# Tuning a helical minibinder against a bacterial archease

We began with an 80-residue minibinder that laid its first helix across the target, a bacterial archease domain-containing protein.

Target sequence: MDYRIFDHTADLGVEVTGASLEELYAGAALTLFDLLTDLSSVRAGGVREIVVSGEDPADLLVNFLREILYAWNGDGFLLKSCLVREVSPMRLKALLRGETYDPARHRIKQEIKAVTYHQAAVEKTAAGWRARVVFDV

Starting design: SERALRRALKDAMHYLRNFIYKANRYRRAGNYEGFREWYRKAKFEAKAVLKLGKYLPAFKERVERLVKAFRELERAYRAQ

Near the start of that helix, the binder's Arg3, Arg6, Lys10 and Asp11 formed salt bridges with the target's Asp56, Glu55, Asp59 and Arg66, respectively. In the middle, the binder's His14, Arg17, Asn18 and Tyr21 gathered around the target's Tyr70. Farther along, the binder's Arg25 reached the target's Trp72.

All structures and outcomes here came from computational prediction, with nothing measured in the laboratory. Each trial placed a mutation in the binder and compared the result with the template, meaning the best design up to that point.

## 1. Asn18Lys

Asn18Lys was predicted to weaken binding severely. Asparagine, midway along the first helix, had rested on the target's Tyr70 and hydrogen-bonded to Asn73 and the backbone of Lys113. With lysine, no reliable bound arrangement emerged. The longer side chain may simply have lacked room.

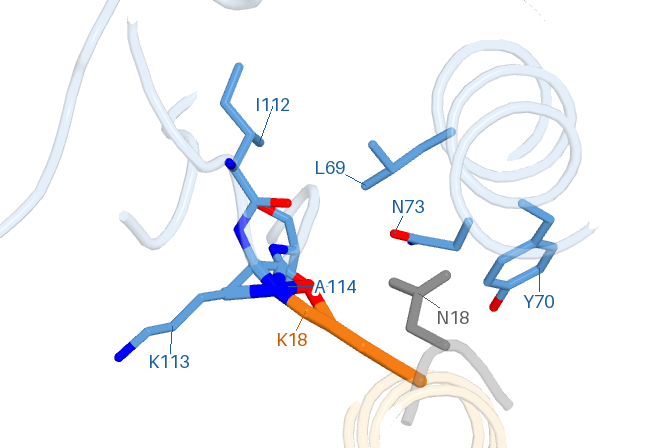
Asn18Lys is shown near the target's Tyr70, Asn73 and Lys113, with the old side chain gray, the new one orange and target residues blue. The close-ups each come from a single predicted structure, whose polar contacts are dashed; the text follows the consensus of the predictions, so the two can differ.

## 2. Lys10Leu

Lys10Leu left predicted binding about the same. Leucine gave up lysine's salt bridge to the target's Asp59 and its hydrogen bonds with Arg66 and Tyr117, but still lay against Tyr117. Those polar links were apparently dispensable, and the template stayed as it was.

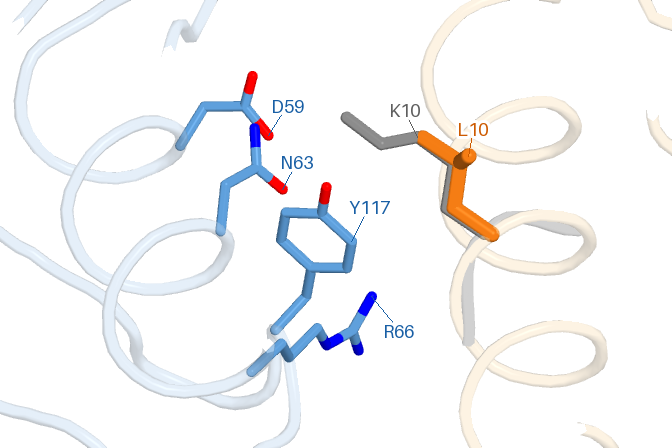
Lys10Leu is shown with the target's Asp59, Arg66 and Tyr117.

## 3. Arg6Lys

Arg6Lys was expected to make little difference to affinity. Both side chains were long and positive, and both formed a salt bridge with Glu55 in a target loop.

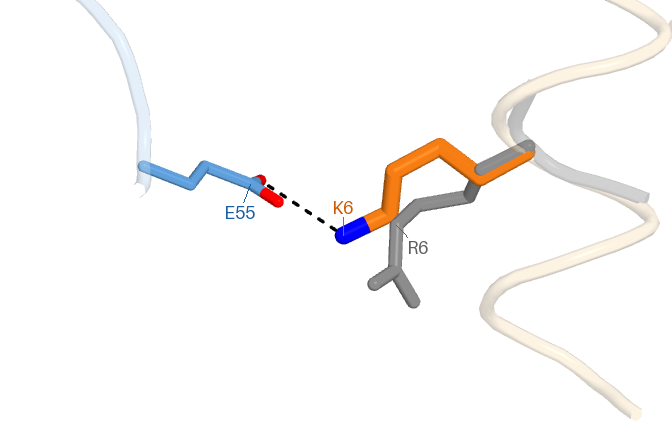
Arg6Lys is shown beside the target's Glu55.

## 4. Lys10Pro

With Lys10Pro, the binder was predicted to bind far more weakly, and its placement became uncertain. Since leucine had been tolerated, losing lysine's charge was an unlikely cause. Proline lacks the amide hydrogen that a helix relies on, so it probably distorted the main binding helix.

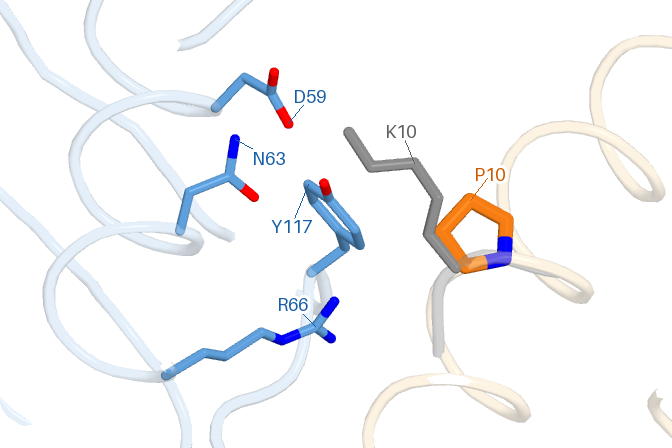
Lys10Pro is overlaid on the earlier design's pose, near the target's Asp59, Arg66 and Tyr117.

## 5. Tyr15Arg

Tyr15Arg was predicted to strengthen binding. Tyrosine had touched the target's Ala114 and Asp136, making a hydrogen bond to the latter. Arginine kept the Ala114 contact and formed a salt bridge with Asp136, suggesting that this acidic strand residue preferred a charged partner. The variant became the template.

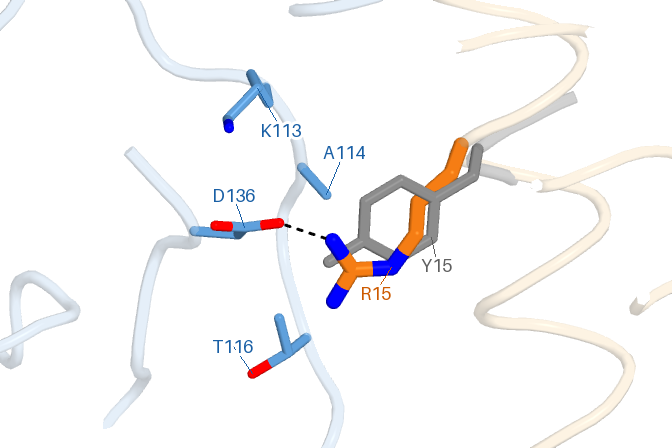
Tyr15Arg is shown with the target's Ala114 and Asp136.

## 6. Lys41Leu

Lys41Leu was expected to enhance affinity. This position, on the second helix, had held a positive charge close to the target's Lys113. Leucine only grazed that residue, so the benefit plausibly came from relieving repulsion.

Elsewhere, the binder's Arg25 gained contact with the target's Trp72 and its Arg28 bonded to the backbone of Gly74, while its Arg7 lost a salt bridge to Asp56. Leu41 joined Arg15 in the template.

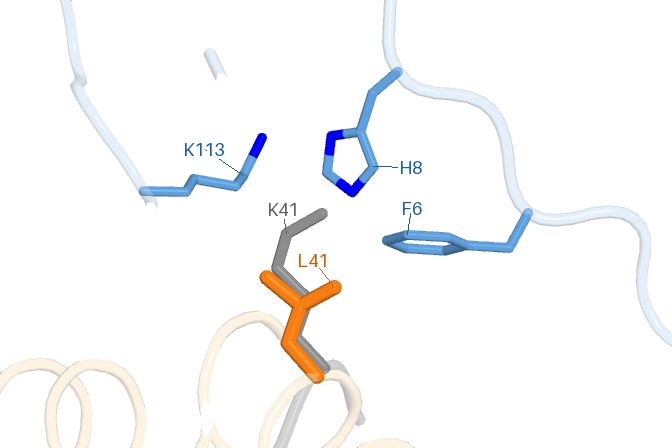
Lys41Leu is shown near the target's Phe6, His8 and Lys113.

## 7. Asn18Phe

Asn18Phe was expected to hurt badly. The ring met the target's Asn73, Glu111 and Lys113, but asparagine's hydrogen bonds and its contacts with Leu69 and Tyr70 were gone. The binder's Arg15, Phe19 and Tyr21 also lost packing, although new contacts appeared earlier in the helix. The bulky ring seemed to have levered the helix out of position.

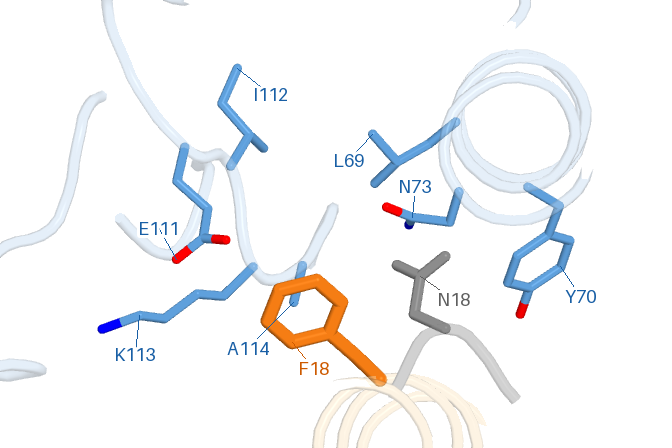
Asn18Phe is shown among the target's Leu69, Tyr70, Asn73, Glu111 and Lys113.

## 8. His14Gln

His14Gln produced no clear change in predicted binding. Like histidine, glutamine nestled among the target's Arg66, Tyr70, Ala114 and Val115 and hydrogen-bonded to the Val115 backbone. It traded a hydrogen bond with Tyr70 for one with Arg66, and some neighboring contacts shifted. A neutral amide evidently could fill much the same role, but the template kept histidine.

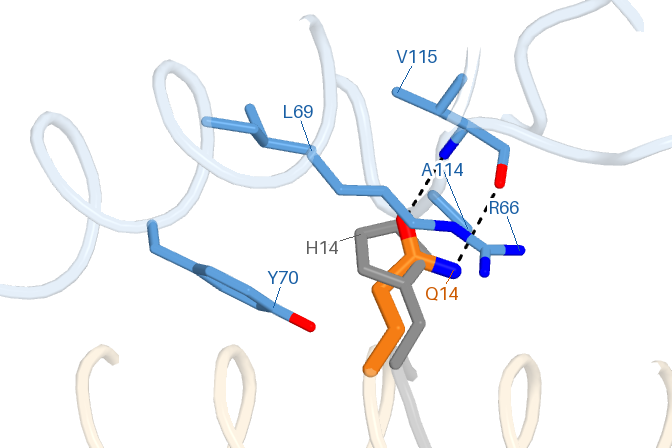
His14Gln is shown with the target's Arg66, Tyr70, Ala114 and Val115.

## 9. Asn18Gly

The Asn18Gly variant was predicted to bind more tightly. Glycine surrendered the hydrogen bonds to the target's Asn73 and Lys113 backbone, and merely brushed Tyr70 and Asn73. Lost contacts could hardly explain a gain. Given the lysine and phenylalanine results, the likeliest reading was that even asparagine had crowded this spot. Gly18 was carried forward with Arg15 and Leu41.

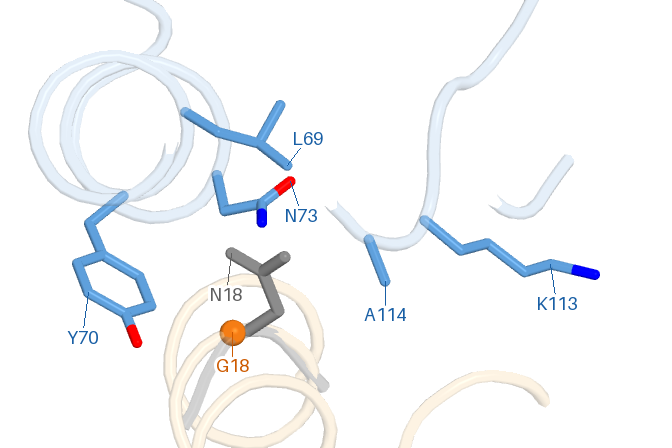
Asn18Gly is shown beside the target's Tyr70, Asn73 and Lys113.

## 10. Arg25Lys

Arg25Lys was expected to reduce affinity sharply. Arginine had hydrogen-bonded to the backbone of the target's Trp72 and Asn73 while lying against Trp72 and Gly76. Lysine made no lasting contact, and the binder's Tyr21 and Lys22 lost packing too. Charge alone seemed insufficient here, where arginine's broad guanidinium group could reach several backbone carbonyls at the end of a target helix.

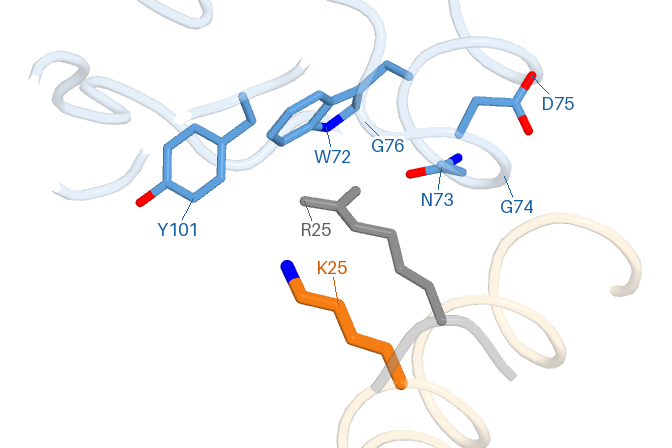
Arg25Lys is shown with the target's Trp72, Asn73 and Gly76.

## 11. Arg7Asn

Predicted affinity held steady with Arg7Asn. The shorter, neutral side chain leaned on the target's Tyr117 as arginine had, so this contact appeared to need neither length nor charge.

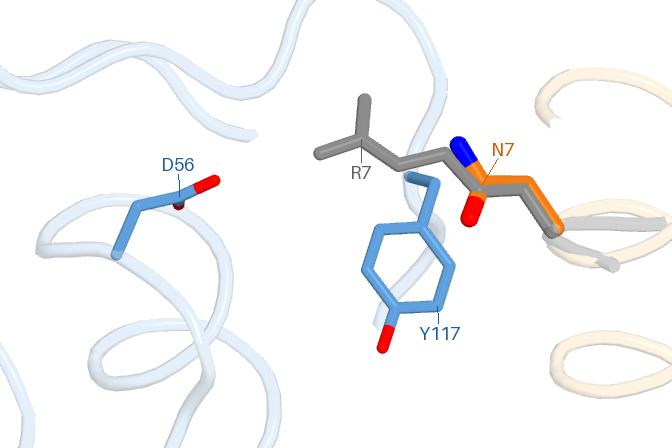
Arg7Asn is shown near the target's Asp56 and Tyr117.

## 12. Arg25Gly

Arg25Gly was predicted to weaken binding. Glycine retained none of arginine's hold on the target's Trp72, Asn73 and Gly76, and the binder's Arg28 lost its hydrogen bond to the Gly74 backbone. This again pointed to arginine as an anchor, though the contacts did not settle why glycine cost less than lysine.

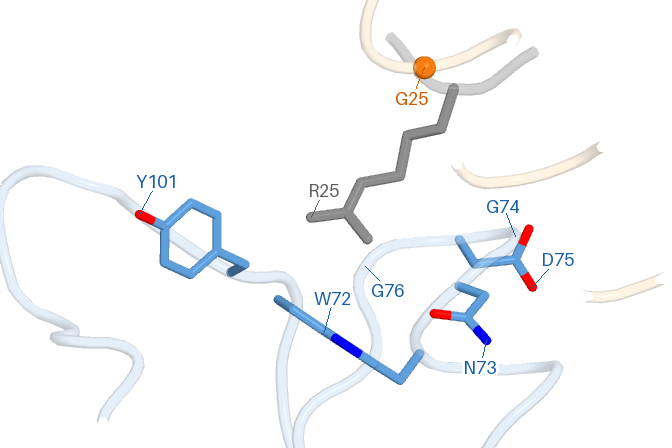
Arg25Gly is shown with the target's Trp72, Asn73, Gly74 and Gly76.

## 13. Asp11Leu

Asp11Leu was expected to reduce affinity. Aspartate had paired with the target's Arg66, touched Thr116 and Tyr117, and hydrogen-bonded to the Tyr117 backbone. Leucine kept only the Thr116 contact, and the binder's Lys10 slipped off Tyr117. A hydrocarbon side chain presumably left those polar groups without a suitable partner.

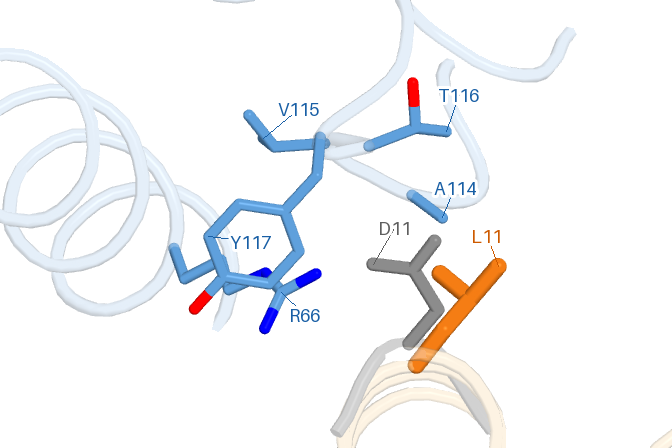
Asp11Leu is shown with the target's Arg66, Thr116 and Tyr117.

## 14. Arg15Lys

Arg15Lys was predicted to bind about as tightly as the template. Lysine preserved both the packing on the target's Ala114 and the salt bridge to Asp136. Unlike position 25, this site seemed content with either positive side chain. Arginine remained in the template.

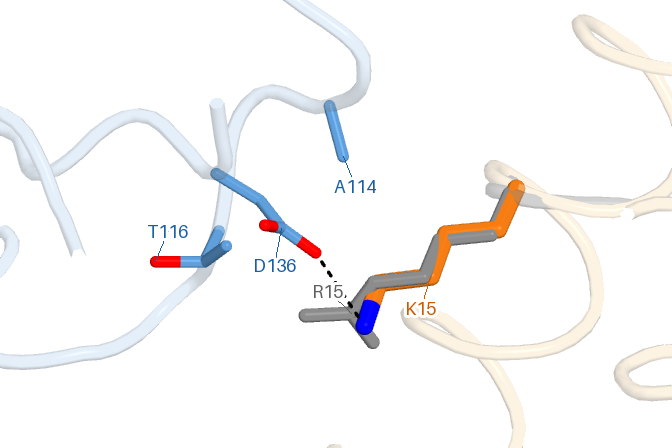
Arg15Lys is shown with the target's Ala114 and Asp136.

## 15. Gly18His

A large loss of affinity was predicted for Gly18His. Where glycine had scarcely met the target, histidine pressed on Asn73 and Lys113, hydrogen-bonding to Asn73 and the Lys113 backbone. Meanwhile, the binder's Tyr21 and Lys22 lost packing, and its Arg25 lost the hydrogen bond to the target's Trp72 backbone. The added bulk appeared to buy local contacts at its neighbors' expense.

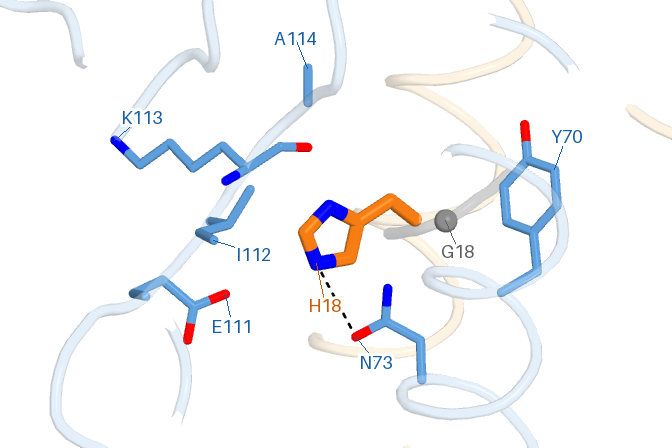
Gly18His is shown near the target's Tyr70, Asn73 and Lys113.

## 16. Arg17Lys

Arg17Lys was expected neither to help nor to hurt appreciably. Either long side chain could lie against the target's Tyr70, and the charged tip's shape seemed unimportant.

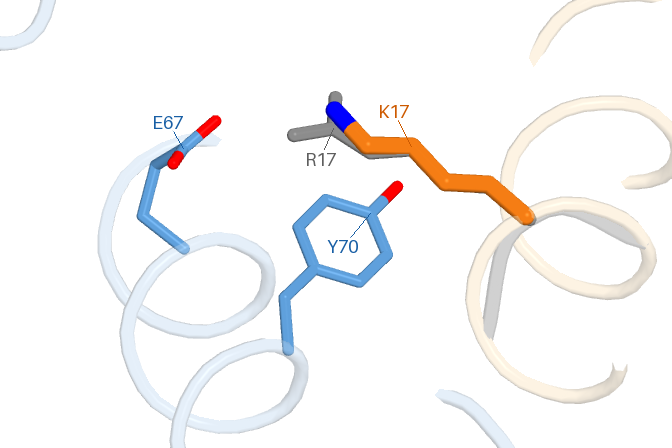
Arg17Lys is shown beside the target's Glu67 and Tyr70.

## 17. Leu41Glu

Leu41Glu left expected affinity essentially unchanged, so leucine stayed. Glutamate turned a glancing contact with the target's Lys113 into a salt bridge, whose benefit may have been offset by the cost of shedding water. This supported the idea that removing the original positive charge was what had mattered.

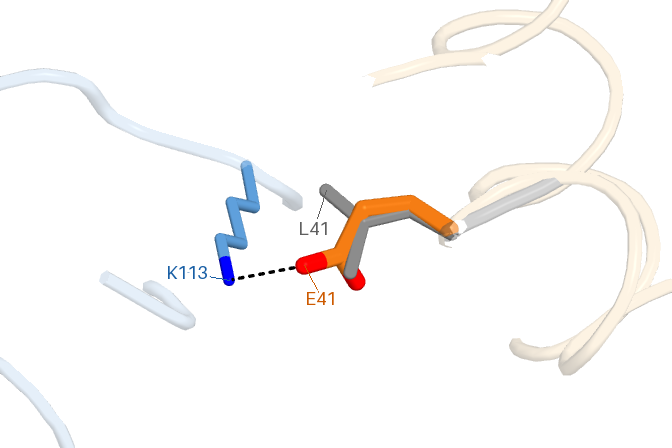
Leu41Glu is shown beside the target's Lys113.

## 18. His14Glu

His14Glu was predicted to weaken binding greatly. Glutamate still touched the target's Arg66 and Tyr70 and hydrogen-bonded to Tyr70, but lost the packing on Ala114 and Val115 and the bond to the Val115 backbone. Histidine and glutamine can donate a hydrogen bond to a backbone carbonyl, whereas charged glutamate cannot, which may explain the difference.

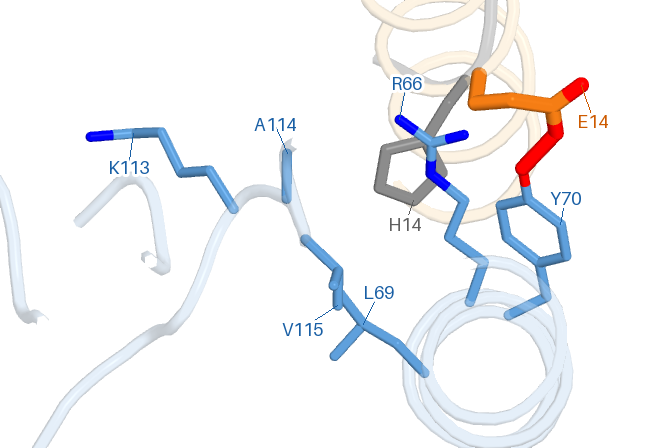
His14Glu is shown with the target's Arg66, Tyr70, Ala114 and Val115.

## 19. His14Phe

With His14Phe, the design was predicted to bind much more weakly. Phenylalanine kept the packing against the target's Arg66, Tyr70, Ala114 and Val115, but made no hydrogen bonds. The binder's Asp11 also lost its bond to the target's Tyr117 backbone. Filling the site was apparently not enough: both poorly tolerated replacements lacked the Val115 backbone bond that glutamine had preserved.

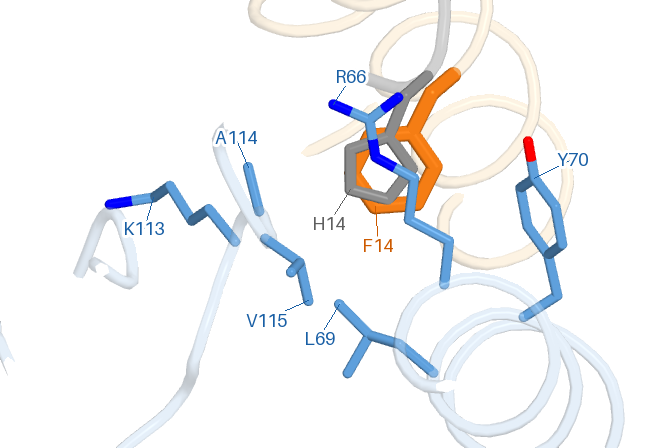
His14Phe is shown with the target's Arg66, Tyr70, Ala114 and Val115.

## What this target wants from a binder

The best design carried Tyr15Arg + Asn18Gly + Lys41Leu. It was predicted to bind far more tightly than the starting design, with a confidently modelled interface.

Final design: SERALRRALKDAMHRLRGFIYKANRYRRAGNYEGFREWYRLAKFEAKAVLKLGKYLPAFKERVERLVKAFRELERAYRAQ

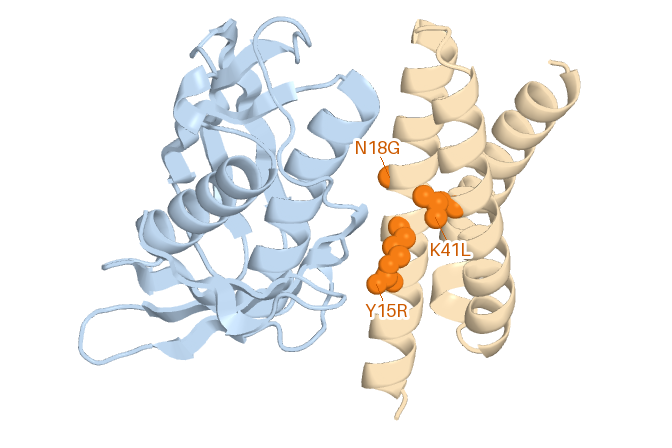
The final complex is shown with the target pale blue, the binder pale orange and the side chains that differ from the start as orange spheres.

The predictions favored a binder helix anchored by polar side chains that reached the target's backbone. These were aspartate at position 11, facing Arg66 and Tyr117; histidine or glutamine at 14, bonding to Val115; and arginine specifically at 25, holding Trp72 and Asn73. They also favored a positive side chain at binder position 15, opposite the target's Asp136, and glycine at 18, where space appeared scarce.

Binder positions 6, 7, 10 and 17 were more forgiving, and leucine or glutamate served about equally at 41. The predictions argued against proline within the binding helix, bulk at 18, leucine at 11, a side chain unable to donate a hydrogen bond at 14, and a positive charge at 41 beside the target's Lys113.